Designing a minibinder against a Dehalococcoidia heme-binding protein

This site on the heme-binding protein from a Dehalococcoidia bacterium mixes lysines and arginines with exposed hydrophobic side chains and glycine-rich loops. A binder has to cover the greasy parts while compensating the charges and backbone groups that it strips of water.

Target sequence: MLKRKTLTLEEAMRVINAVIDHAKKSNHIGIATVIVNPHGEIIASAKMDGRSPRFYKAAHRKAYSAAKFERDTSAIIDLHAASEAEGRKGPHDWNDSMLSTLPGGYLVVDEEENILGAVSVAGGTGGEFSDWNFIKIGFAALGDGYHHRPGMGEH

Starting minibinder, 92 residues: GEEMRELFEELVEAFFRYMSSDEDDEELFREFREAKDRFYSNFPELKDEFKEEYGKYGVDLSEDNDDYYDALSSFLGEIAEEHLPDFPFRYR

All structures and binding effects here are computed estimates that await experimental confirmation. Each mutant was made from the running best and compared with it, and mutations always refer to the binder.

1. The predicted grip of the Y18R/G77L mutant loosened greatly. Binder Y18 in helix 1 had only grazed target R54, and binder G77 in helix 4 had grazed target T125 and G126. The mutant could not be placed reliably. Arginine may have repelled target R54, or leucine may have crowded the loop, but their effects could not be separated.

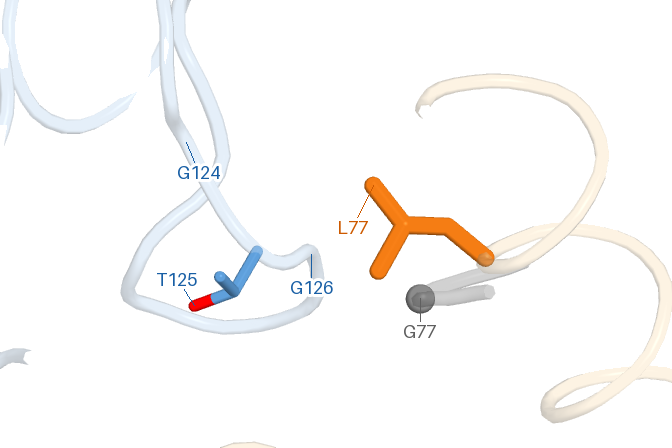
G77L near target G124, T125 and G126, with the old residue gray, the new one orange and the target's residues blue. Here and below, any dashes link polar atoms that lie close in one sampled model; the text counts only contacts that most of the models share.

2. With Y69Q, affinity was expected to decrease. Binder Y69 in helix 4 had rested against target R54, and the mutant gave no dependable model of the complex. An aromatic ring offers arginine a broad face, which glutamine probably could not replace.

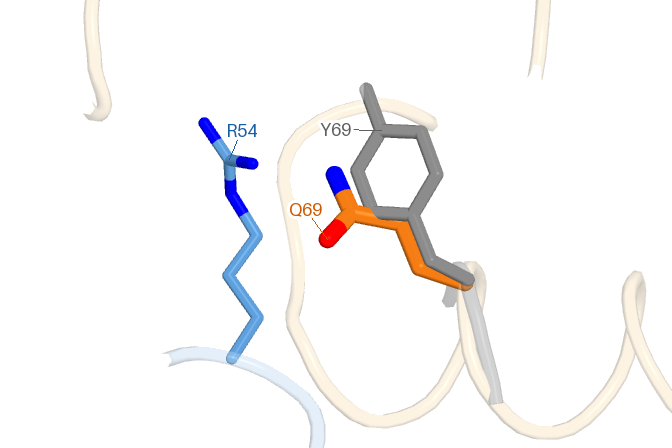
Y69Q beside target R54.

3. Predicted affinity for D66F/Y69L declined from the running best. Both helix 4 residues had lain against target R54, with binder D66 also forming a salt bridge to it. No trustworthy binding mode emerged. Plausibly, hydrophobic replacements left the arginine without a charge partner or a ring where it needed them.

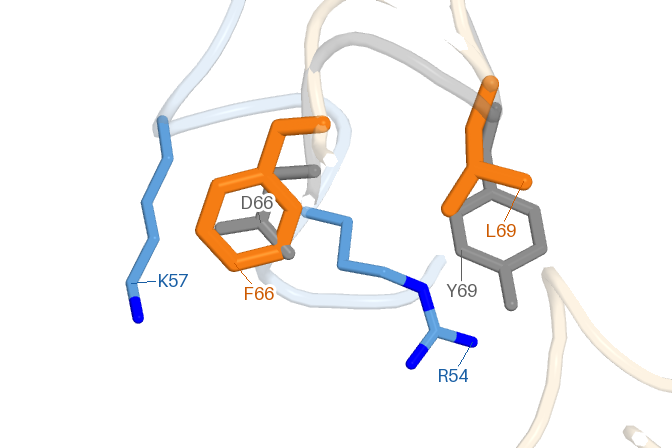
D66F/Y69L with target R54 and K57.

4. With D22E/Y91R, the modelled hold on the target tightened. Binder loop position 22 made no lasting contact before or after. Near the binder's C terminus, R91 kept tyrosine's backbone hydrogen bond with target N27 and its packing against I29, and added a hydrogen bond to the backbone of target H28. Binder S20 also gained one to target R51. The contacts suggested arginine's long, polar reach as the cause, though neither mutation was tested alone. Both were carried forward.

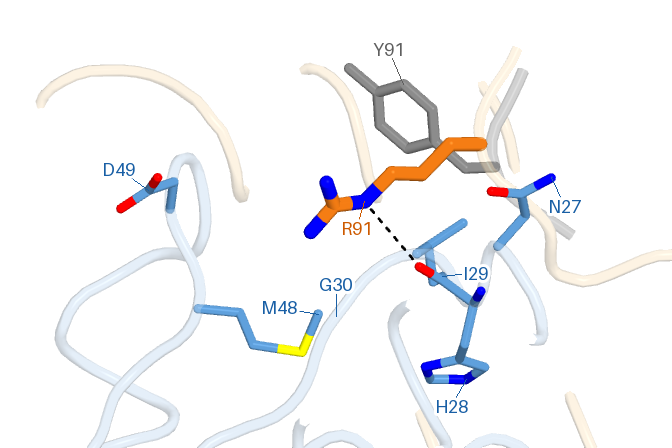
Y91R among target N27, H28, I29 and D49.

5. The binder with F16Y/A71Y was a far weaker predicted hit than the running best. Position 16 in helix 1 touched target I29 with either ring. In helix 4, Y71 pressed against target L102, which alanine had only brushed, while binder Y54 and V59 lost their contact with that leucine. The bulky tyrosine may have displaced the existing packing.

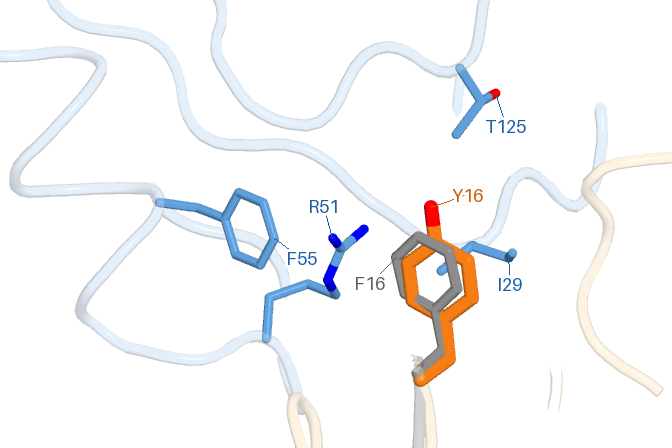
F16Y with target I29, R51, F55 and T125.

6. In the models, Y57F/D70E seemed to bind less strongly than the running best. Binder F57 in helix 3 kept the backbone hydrogen bond to target T101. Binder E70 in helix 4 preserved the salt bridge to target K62 and the hydrogen bond to the G123 backbone, but shifted its packing from target A58 toward K62 and L102. Binder Y18 and S20 lost hydrogen bonds too, so the longer acid perhaps nudged the interface out of register.

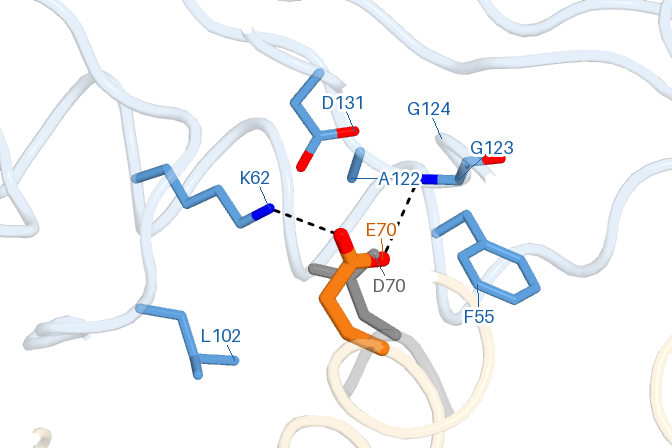
D70E surrounded by target K62, L102, A122, G123 and D131.

7. The computed grip of Y57H/D70L loosened sharply. Binder H57 retained the bond to target T101 and reached target I77 and L102. Binder L70 made hydrophobic contacts but gave up the links to target K62 and G123. Covering those polar groups without satisfying them was the likely cost, although histidine could have contributed.

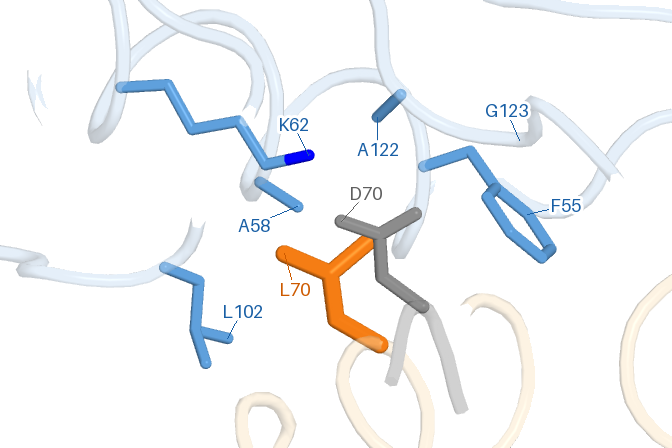
D70L with target A58, K62, L102 and G123.

8. For S20T/Y54W, affinity was predicted to fall. Binder loop residue S20 had hydrogen-bonded to target R51 and the G50 backbone, whereas threonine leaned on target I29. In helix 3, binder W54 kept contact with target L102 and added P103. Binder D66 lost its salt bridge to target K57. The extra bulk apparently brought no net benefit, but the responsible mutation remained unclear.

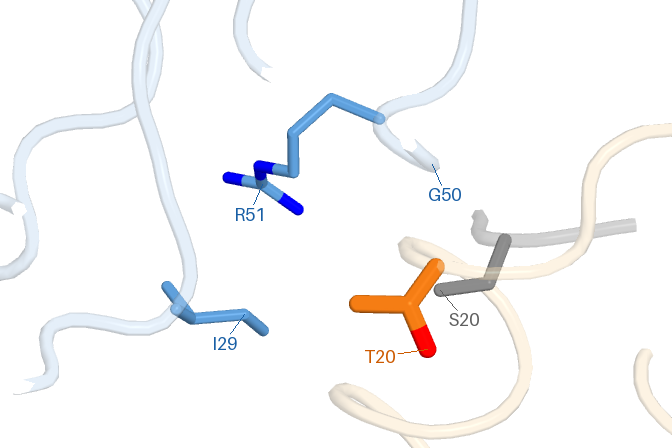
S20T near target I29, G50 and R51.

9. Predicted affinity for Y57P showed no real departure from the running best. Proline traded contacts with target T101 and P103 for one with target H80, and binder Y54 and V59 came away from target L102, while binder Y18 settled against target R54. The contacts did not readily explain this tolerance, but tyrosine seemed dispensable here. The mutation was not kept.

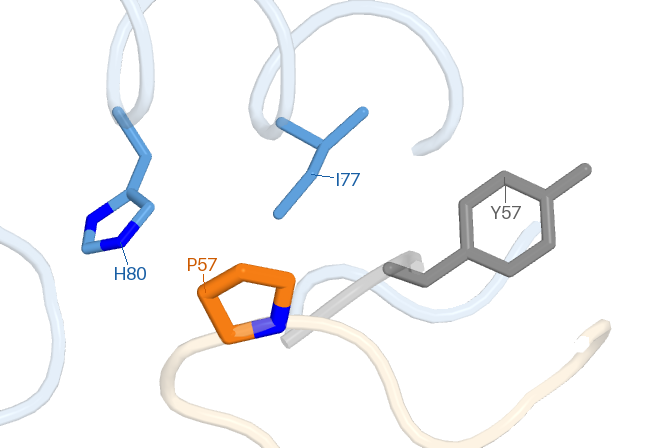
Y57P near target I77 and H80, with the old binder superimposed on the new pose.

10. With E23R/D70H, the predicted hold loosened greatly. Binder loop residue E23 had no persistent partner in the running best, whereas D70 engaged target K62 and G123. No credible complex was obtained. Removing two acids and adding an arginine probably suited this basic surface poorly.

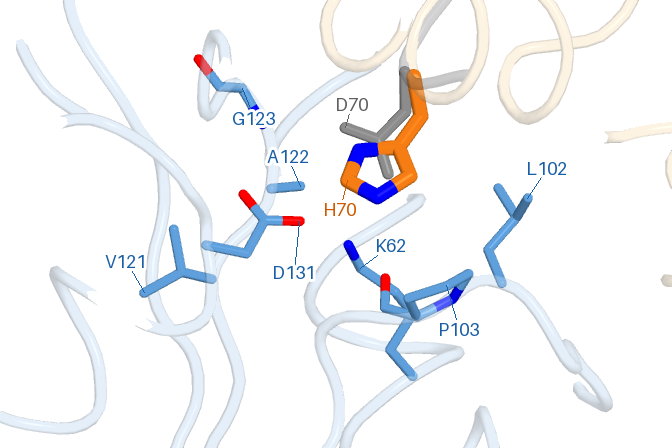
D70H overlaid on the earlier design's pose, near target K62, L102, A122, G123 and D131.

11. The binder with S21E was a stronger predicted hit than the running best. Serine at this loop position had made no stable contact, but glutamate formed a salt bridge with target K47 and lay against G50. Binder D67 also gained a hydrogen bond to target S100. These gains apparently outweighed losing the binder's S20 hydrogen bonds and its D66 bridge to target K57. S21E joined D22E/Y91R in the running best.

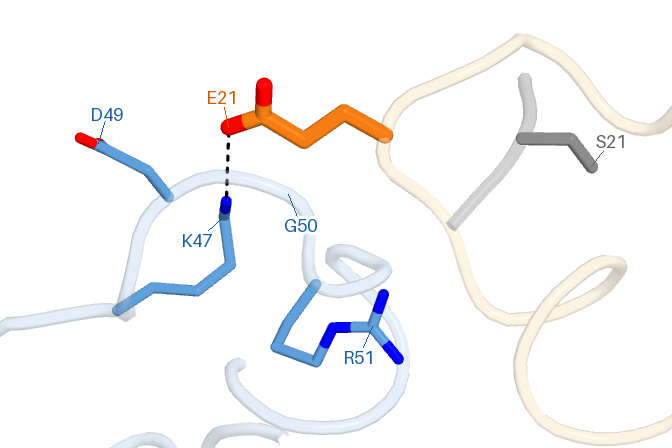
S21E with target K47, D49, G50 and R51, with the old binder superimposed on the new pose.

12. S73D/E81I, both in helix 4, appeared in the models to bind far less strongly. Binder S73 had hydrogen-bonded to the backbone of target G124, and binder E81 to that of target G127. Both bonds disappeared, although aspartate gained a salt bridge to target R51 and isoleucine still touched G127. A new charge pair seemingly could not make up for a poorer fit to the glycine-rich loop.

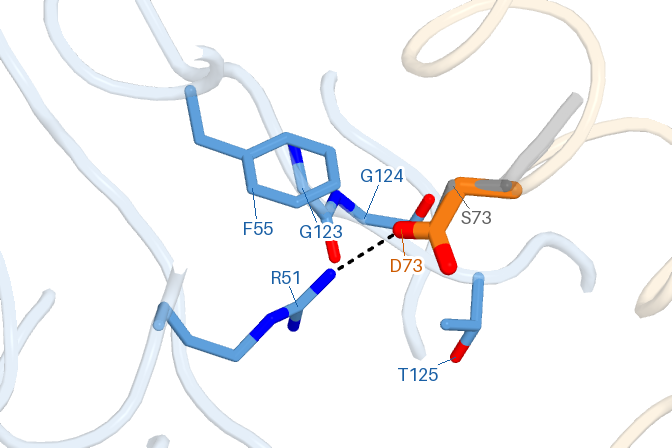
S73D beside target R51, F55, G123 and G124.

13. With D24F, affinity was expected to drop. Binder loop residue D24 had formed a salt bridge with target R54, while phenylalanine found no regular partner. The swap presumably exchanged a useful charge for an exposed hydrophobic ring.

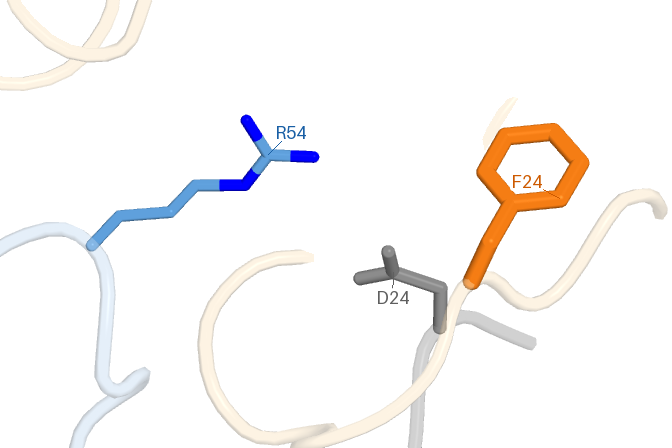
D24F and target R54.

14. Computed affinity for F16I/M19N improved on the running best. In helix 1, binder I16 kept contact with target I29 but relinquished target F55 and T125. Binder N19 retained methionine's backbone bond with target S52 and contact with F55, and replaced packing against target R54 with a hydrogen bond. Binder E21 gained a bond to the target G50 backbone. Smaller side chains may have allowed better polar pairing, though neither mutation could be credited alone. Both were kept.

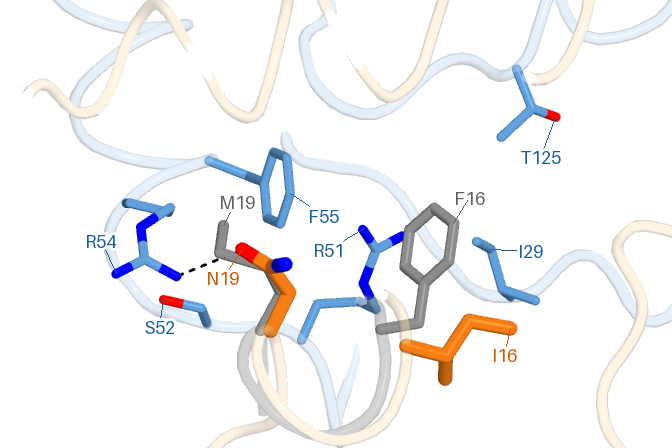
F16I/M19N with target I29, S52, R54, F55 and T125.

15. With N65P/Y69S, the modelled hold became much looser. Binder loop residue N65 had lacked a consistent contact, and proline only skimmed target R54. Binder S69 touched target R54 and F55, but binder D66 lost its salt bridge and E21 lost contacts with target G50. Removing the ring again looked costly, and proline may also have altered the entry into helix 4.

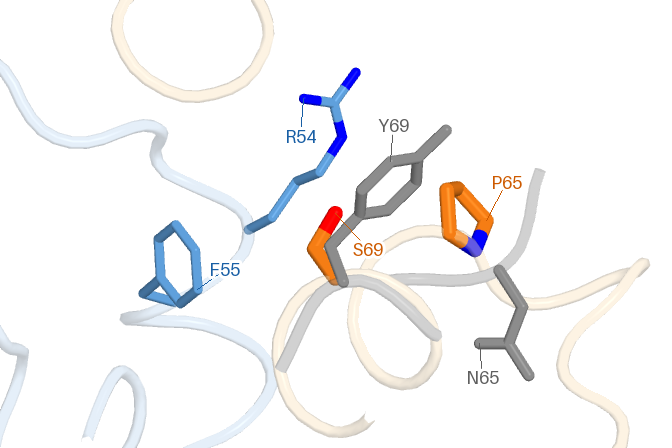
N65P/Y69S near target R54 and F55.

The overall best was mutant 14, carrying F16I/M19N/S21E/D22E/Y91R, and it was predicted to bind far better than the start.

Final sequence: GEEMRELFEELVEAFIRYNSEEEDDEELFREFREAKDRFYSNFPELKDEFKEEYGKYGVDLSEDNDDYYDALSSFLGEIAEEHLPDFPFRRR

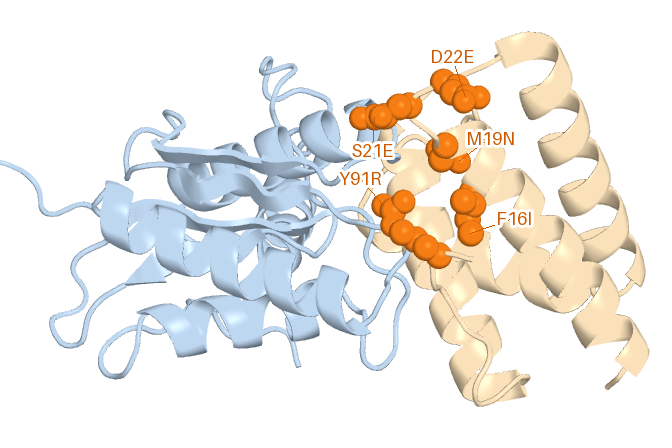
The final complex, with the target pale blue, the binder pale orange and the side chains that differ from the start as orange spheres.

The predictions favored binder acids facing the target's bases: E21 at target K47, D66 at R54, D67 at R61, and D70 at K62 and the G123 backbone. Of these, only E21 was tested alone. Target R54 seemed best served by the binder's aromatic Y69 and acidic D24, with polar N19 alongside. Binder S73 supplied a small hydroxyl for the glycine-rich loop, binder I16 and R91 covered target I29, and the arginine also bonded to nearby target backbone. Binder Y54 and V59 gave target L102 hydrophobic cover.

The predictions argued against removing binder Y69 or the charge at 24. Less directly, since these mutations came in pairs, they also disfavored replacing binder D70 or S73 and adding bulk at 71 or 77.